The target was the C4-dicarboxylate ABC transporter.

Target sequence: MLGWILEQTGLAQVAVTTFSTSDAFLCGVLNLRNRGLIQHSTLVADVKASAKTLKLSRLMTEAFDKVKLTLNHSKIMLVANDEWLVTVITSQNQTYGDRAECTFLTTDRDVYLNVHNMLNDLLDDTTTISLPRGEQATPAERA

Starting minibinder sequence: DKSKVTVEVVDIKGKLRTFTAPADKKKANPYLGRINGVTVAAFSDKLTPEELKEEMKKQLEKFLN

Folding the sequences together gives this model.
Amino acid sequence: MLGWILEQTGLAQVAVTTFSTSDAFLCGVLNLRNRGLIQHSTLVADVKASAKTLKLSRLMTEAFDKVKLTLNHSKIMLVANDEWLVTVITSQNQTYGDRAECTFLTTDRDVYLNVHNMLNDLLDDTTTISLPRGEQATPAERA
Amino acid sequence: DKSKVTVEVVDIKGKLRTFTAPADKKKANPYLGRINGVTVAAFSDKLTPEELKEEMKKQLEKFLN
């Protein structure tokens, strides 16, 4: 989804929040960055650090300019440049035996600003762990 | 299939524009419209357009109060 959005917005700032990440997603973001479609990028991922999360820390910091780890956040994507304010929200409507995934896309300015403010509050939370840019992930993310 | 969905969007200056989104057959149940004055495109693998509209209303209220 990020790929086809950026192809239509052009070069943009990107913020992604997710509770889990994958090698495939991170490689996709790195490819978009190498194609010159990402001006600045932030990843917020779930800090329920496992051996998997630690193994991905170097790829995360190569794909994104800033990486933050925190607890319990939704799946949100913000894309912004001089022409566009794009918000994508993915939710699961969970009822027993019936899991429906819903993806919501809007270019509404007020939605973008409100979600952006919520993201800024998350980034300022003192329990949020910053991964350093480059090859050095701190051992403090091991859990 | 590799069909596409045209989504009406508004740029930062308020000009009406379009995005072309790839259609996933599993998620080929879009809602394209307006919810509380907000133009949205919504996709789901299981919900009907009416159910999807109600779910997006809830999500929108979380972010707009």
């Amino acid at each position: 989804m990020l790929g086809w959005i950026l192809e239509q917005t052009g070069l943009a700032q990107v913020a992604v929040t997710t509770f889990s990440t994958s090698d495939a997603f991170l490689c996709g973001v790195l490819n978009l960055r190498n194609r010159g479609l990402i001006q600045h990028s932030t990843l917020v991922a779930d800090v329920k650090a496992s051996a998997k999360t630690l193994k991905l820390s170097r790829l995360m910091t190569e794909a994104f300019d800033k990486v933050k780890l925190t607890l319990n956040h939704s799946k949100i994507m913000l894309v912004a440049n001089d022409e566009w304010l794009v918000t994508v929200i993915t939710s699961q409507n969970q009822t027993y035996g019936d899991r429906a995934e819903c993806t919501f896309l809007t270019t509404d300015r007020d939605v973008y600003l409100n979600v952006h403010n919520m993201l800024n509050d998350l980034l300022d939370d003192t329990t949020t762990i910053s991964l350093p840019r480059g090859e050095q992930a701190t051992p403090a993310e091991r859990a | 299939d590799k069909s596409k969905v045209t989504v009406e969007v508004v740029d930062i200056k308020g000009k009406l524009r379009t995005f072309t989104a790839p259609a996933d057959k599993k998620k080929a149940n879009p809602y394209l419209g307006r919810i509380n004055g907000v133009t949205v495109a919504a996709f789901s693998d299981k919900l009907t357009p009416e159910e999807l509209k109600e779910e997006m209303k809830k999500q929108l209220e979380k972010f707009l109060n």

All structures and binding effects described here were predicted by computation, and none was measured in an experiment.

## Mutant 1

The predicted annotation for the binder swaps R17K, F19Y and F43W was strongly affinity-reducing. Originally, R17 formed a salt bridge with target E83, F19 nestled among target W4, Q8, W84 and V86, and F43 paired its backbone with that of target T103. The mutant could not be placed reliably on the target, so no particular contact explained the loss. The starting sequence remained the working design.

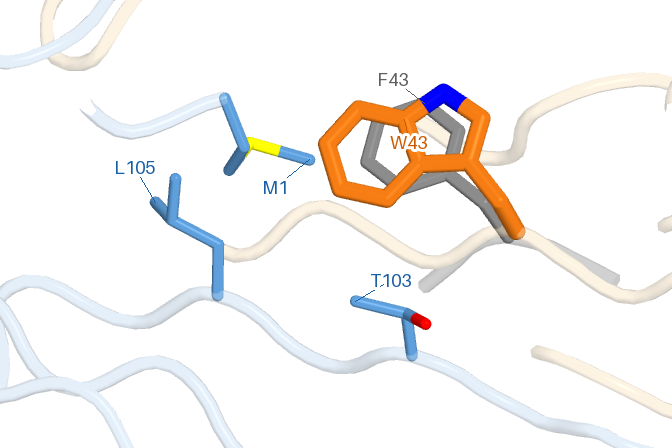
Close-up of F43W with target M1, T103 and L105, showing the old side chain in gray, the new one in orange and target residues in blue. Throughout, dashed lines are the polar contacts of just the one model drawn; the text goes by what most predictions agree on, which may be fewer bonds.

## Mutant 2

The mutant carrying I12A, V40F and L60F was classified as affinity-reducing in the prediction. A12 kept the backbone hydrogen bond to target E83. Binder V40 and L60 had both rested against target F104, but neither phenylalanine preserved that contact. The rings may have been too bulky to fit where the smaller side chains had sat.

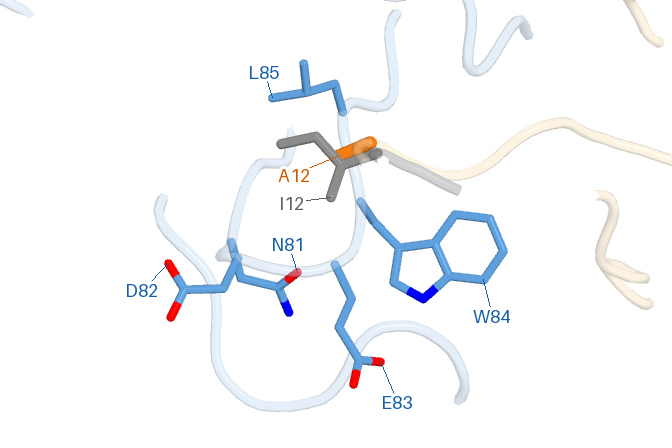
Close-up of I12A with target E83, W84 and L85.

## Mutant 3

I12H, T20S and T39Y were predicted to render the binder less potent at binding the target. In the binder's loop, H12 added hydrogen bonds to the backbone of target D82 and E83, while Y39 in the fourth strand kept its backbone bond to target T106. In the second strand, however, S20 lost the backbone bond to target Q8, which may have outweighed the gains.

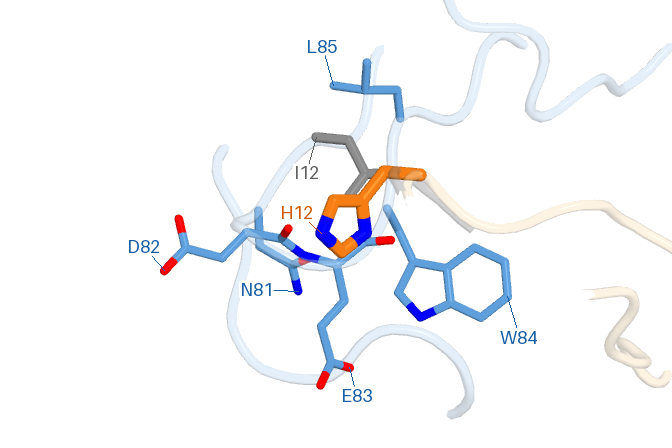
Close-up of I12H with target D82, E83 and W84.

## Mutant 4

For V9L with A42S, the computed annotation was affinity-reducing. In the binder's first strand, V9 had touched target W84 and T107, whereas leucine kept only T107. S42 gained contact with target F104, but binder L60 lost it, and binder V38 parted from target V111. Valine generally suits strands better than leucine, which might have contributed.

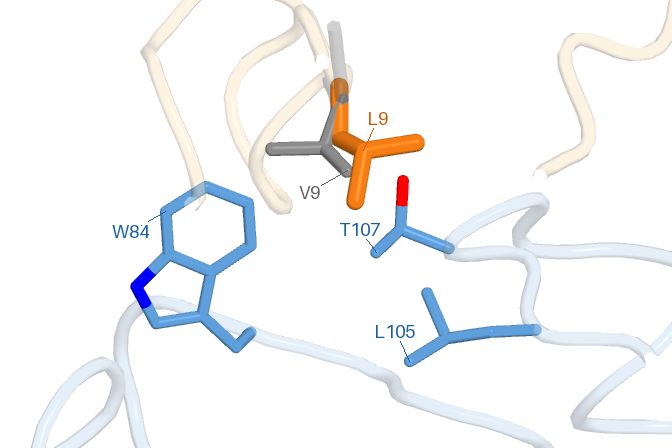
Close-up of V9L with target W84, L105 and T107.

## Mutant 5

F19Y with E55K received a predicted classification of strongly affinity-reducing. No dependable bound structure emerged. Tyrosine added a hydroxyl to a ring in largely nonpolar surroundings, and lysine reversed the charge of a binder helix residue that had hydrogen-bonded to target N93. Either could have been responsible.

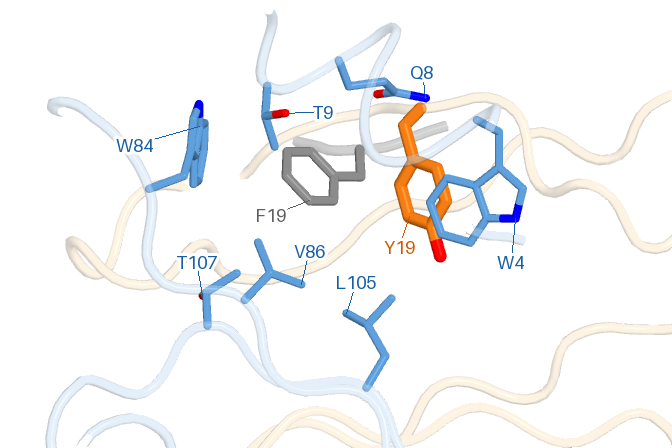
F19Y laid onto the earlier design's pose, with target W4, Q8, W84 and V86.

## Mutant 6

T20L and A41F left the binder's predicted binding potency about the same. L20 kept the hydrogen bond to target Q8, and F41 stayed paired with target L105. Both bonds used the binder's backbone, which probably explains why quite different side chains were tolerated. The swaps were not carried forward.

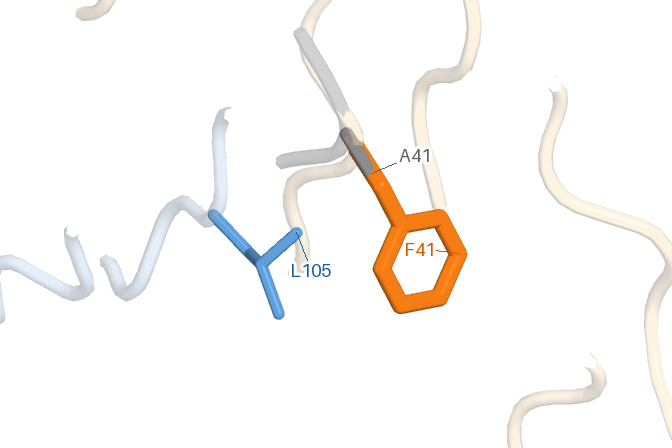
Close-up of A41F with target L105.

## Mutant 7

The modelled annotation for I12E, F19T and T39Q was strongly affinity-reducing. The mutant's placement was too uncertain to reveal new contacts. Judging from the old ones, E12 may have brought a negative charge close to target E83, while T19 offered no ring to lie against target W4 and W84.

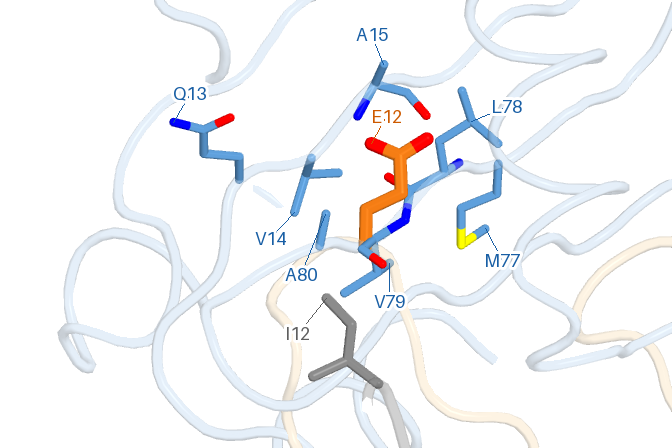
I12E laid onto the earlier design's pose, with target Q13, V14, M77 and L78.

## Mutant 8

The mutant combining V10I, V38I and T39P was classified as affinity-enhancing in the model. I10 and P39 retained backbone hydrogen bonds to target T107 and T106, respectively. I38 still leaned on target D108 but no longer on V111. Elsewhere, binder F19 gained contact with target T9, and binder E51 with target Y96.

Proline cannot donate a backbone hydrogen bond, but its carbonyl can accept one, and its rigid ring may have steadied the strand. No swap was tested alone, so the credit belonged to the set. This mutant became the working design.

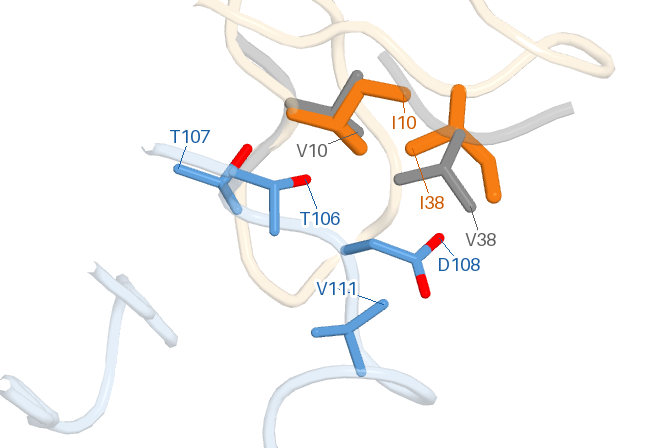
Close-up of V38I and V10I with target T106, T107, D108 and V111.

## Mutant 9

I38H, V40I and F43K were predicted to make the binder far less potent at binding. In the working design, I38 touched target D108, V40 grazed target L105, and F43 met target M1 while pairing with T103. None of the replacements held a lasting contact, suggesting that the binder's fourth strand had come away from the target.

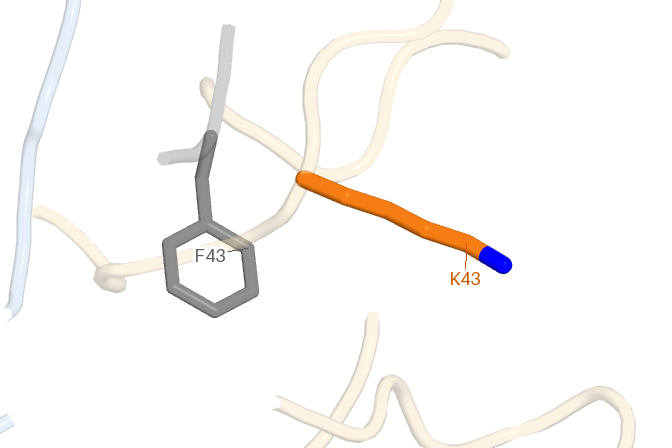
Close-up of F43K, with the old binder laid onto the new pose.

## Mutant 10

A21E with A41G drew a predicted annotation of strongly affinity-reducing. A21 had sat against target W4, whereas glutamate only brushed target M1, and neighboring binder T20 lost its bond to target Q8. G41 still paired with target L105. A charge beside the tryptophan was plausibly costly, although glycine's flexibility could also have loosened the fourth strand.

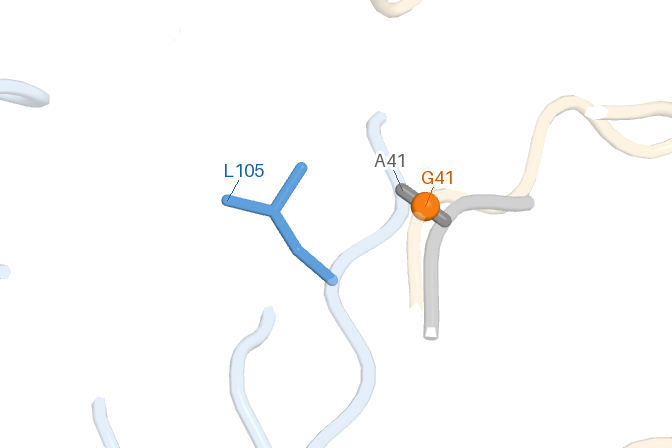
Close-up of A41G with target L105.

## Mutant 11

The computed classification of I10Y with E51V was affinity-neutral. Y10 preserved the backbone bond to target T107, while V51 kept only a faint contact with target Y96. Binder I12 gained a backbone bond to target R109, and binder F19 traded target T9 for V86. These shifts apparently balanced out, and the working design stayed unchanged.

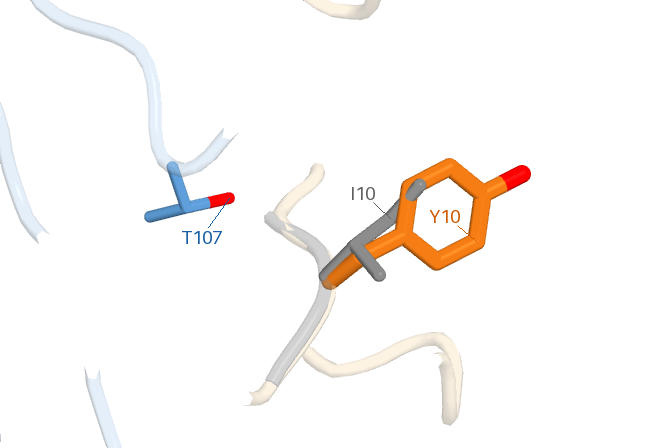
Close-up of I10Y with target T107.

## Mutant 12

In the prediction, P39S, V40L and F63Y rendered the binder much less potent at binding. S39 kept the backbone bond to target T106, L40 remained marginal, and Y63 in the binder's helix still lay against target I89, V115 and M118, adding I76. Binder F43 lost target M1, and binder L47 and E51 lost target Y96. Contacts at the swapped positions did not explain so large a drop.

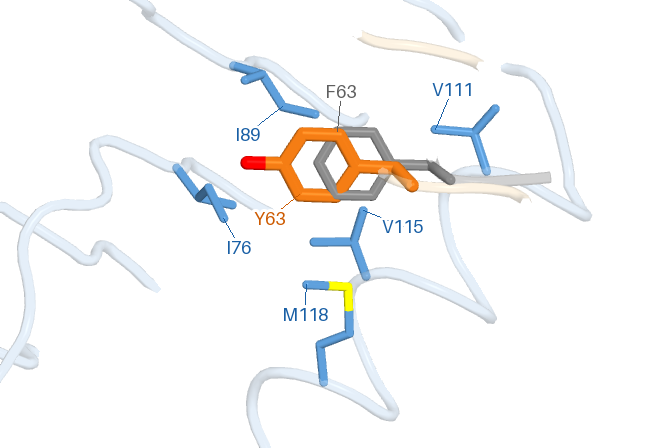
Close-up of F63Y with target I76, I89, V115 and M118.

## Mutant 13

The predicted annotation for I10K and I12A was strongly affinity-reducing. K10 and A12 kept their backbone bonds to target T107 and E83, respectively, and A12 touched target W84 as well as L85. The contacts offered little explanation. Both mutants containing I12A had fared poorly, hinting that alanine supplied too little nonpolar surface there.

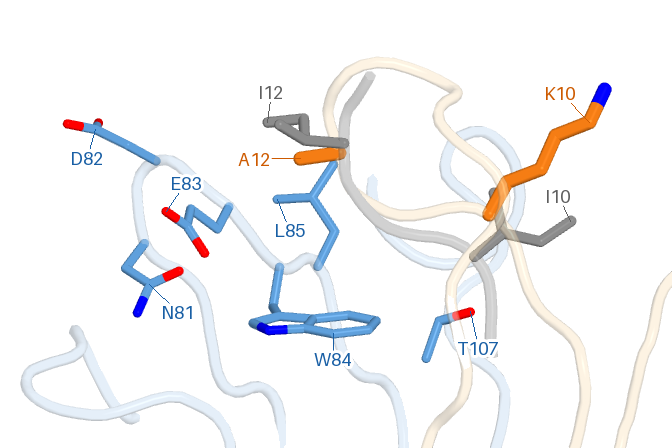
Close-up of I12A and I10K with target E83, W84, L85 and T107.

## Mutant 14

The R17H, E51T and F63W mutant was computationally classified as strongly affinity-reducing. Its bound arrangement remained unresolved. Histidine, shorter than arginine and usually neutral, was unlikely to sustain the salt bridge to target E83. Tryptophan may also have crowded the patch formed by target I89, V115 and M118.

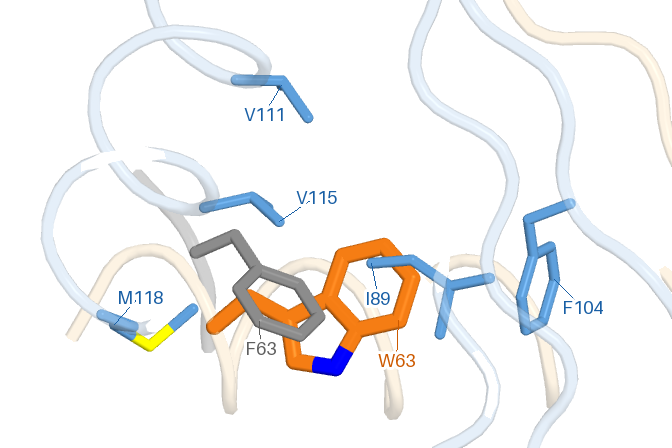
Close-up of F63W with target I89, F104, V115 and M118.

## Mutant 15

F19V and L47F were predicted to leave the binder far less potent at binding. The model found no convincing complex. Valine probably could not fill the space that F19 occupied by target W4 and W84, while the larger F47 might have disturbed the binder loop lying against target Y96, A100 and C102.

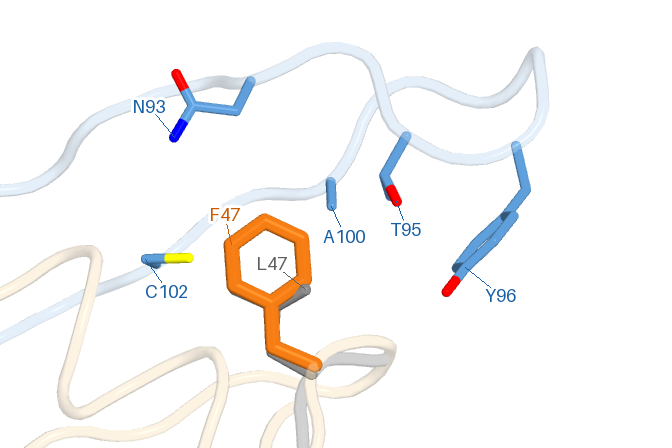
Close-up of L47F with target Y96, A100 and C102.

## Mutant 16

For F43D, L47F and L64D, the computed annotation was strongly affinity-reducing. Here too, the binding geometry was uncertain. Binder F43 had touched target M1, and binder L64 had rested on target D110 and V111. Aspartate replaced both hydrophobic side chains with negative charges, and D64 may have been repelled by target D110.

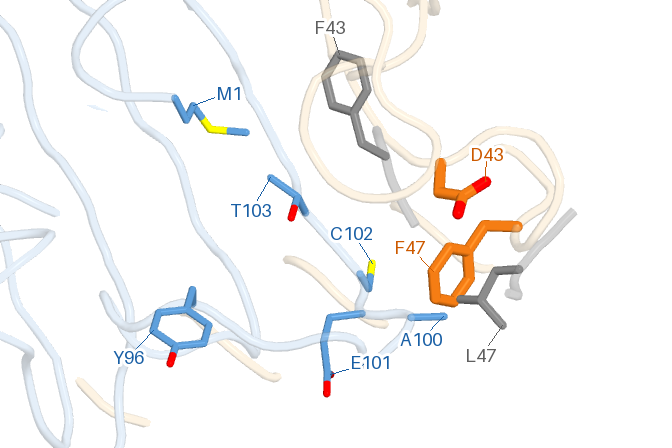
Close-up of F43D and L47F with target M1, Y96, C102 and T103.

## Mutant 17

I12V with F63L received a predicted classification of affinity-enhancing. V12 maintained the backbone pairing with target E83 and the contact with L85, and also touched W84. L63 kept its contacts with target I89 and V115 and its backbone bond to target N114, while exchanging target M118 for F104.

Leucine may have fitted this hydrophobic patch better than a ring, consistent with the poor predictions for mutants containing Y63 or W63. Its effect could not be separated from that of V12. Both swaps entered the working design.

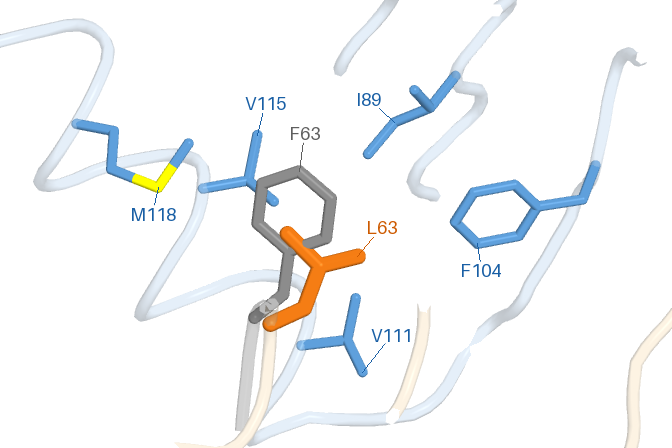
Close-up of F63L with target I89, F104, V115 and M118.

## Mutant 18

D11P, S44T and E55Y made the binder much less potent at binding in the model. P11 still touched target W84 and removed a negative charge near target E83. T44 kept the bond to the backbone of target E101. Y55 hydrogen-bonded to target S91 instead of N93, and binder Q59 lost contact with target F104. The contacts did not clearly account for the drop, though proline might have strained the binder's first strand.

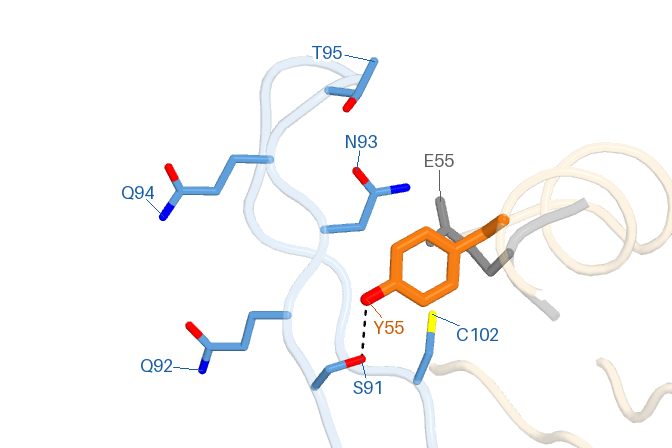
Close-up of E55Y with target S91, N93 and C102.

## Mutant 19

The predicted annotation for F19Y, P22I and I38Y was strongly affinity-reducing. Binder F19 and P22 had both rested on target W4, and I38 on target D108, but the mutant had no trustworthy placement. Every mutant that replaced F19 had ended this way, suggesting a specific need for phenylalanine, although other swaps were always present.

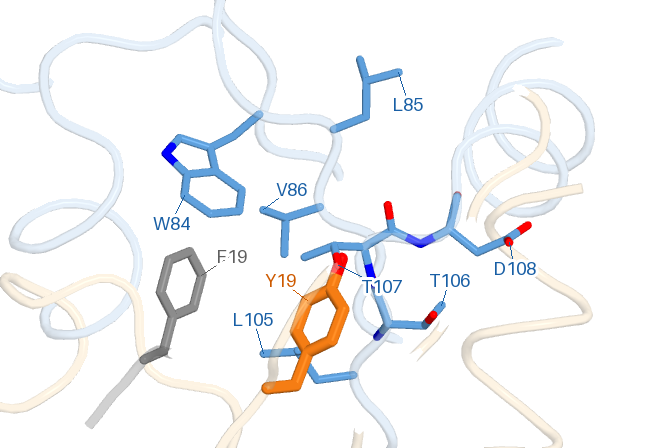
F19Y laid onto the earlier design's pose, with target W84, V86, L105 and T107.

## What the predictions favored

The best design overall was mutant 17, which carried V10I, I12V, V38I, T39P and F63L. It was predicted to bind far better than the starting design, and its interface was modelled with confidence.

Final sequence: DKSKVTVEVIDVKGKLRTFTAPADKKKANPYLGRINGIPVAAFSDKLTPEELKEEMKKQLEKLLN

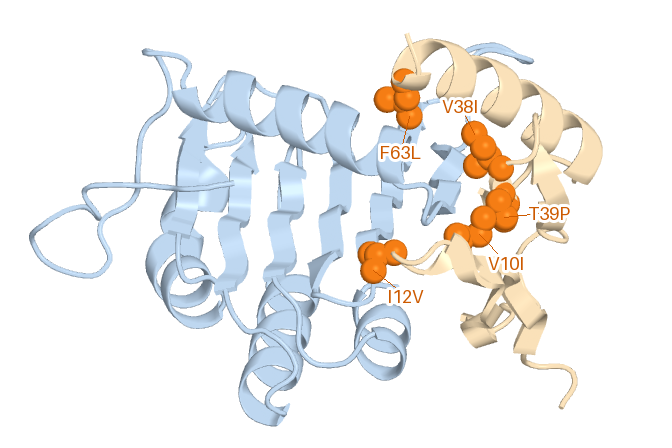
The whole final complex, with the target in pale blue, the binder in pale orange and the side chains that differ from the start as orange spheres.

The predictions favored a binder that laid its fourth strand along target T103 to T106, bonding through the backbones of P39, A41 and F43. Binder I10, V12 and T20 added backbone bonds to target T107, E83 and Q8, respectively. Positions 10, 20 and 41 tolerated larger uncharged side chains without clear benefit. The favored combinations had isoleucine at 10 and 38, valine at 12 and proline at 39.

On either side of that strand, the modelled target preferred closely fitted hydrophobic groups. Its W4 and W84 patch took binder F19, with the compact A21 and P22 against W4. Its I89, F104 and V115 patch took binder L63, supported by binder M56 on target F104 and binder L64 on target V111. Binder L47 and L52 covered target C102. The retained polar contacts included the salt bridge from binder R17 to target E83 and the hydrogen bond from binder E55 to target N93.

The predictions argued against replacing binder F19, enlarging positions 40 or 47, putting tyrosine or tryptophan at 63, using alanine or polar residues at 12, and introducing charge at 21, 43 or 64. Because every mutant combined swaps, these preferences remained inferences about the individual positions.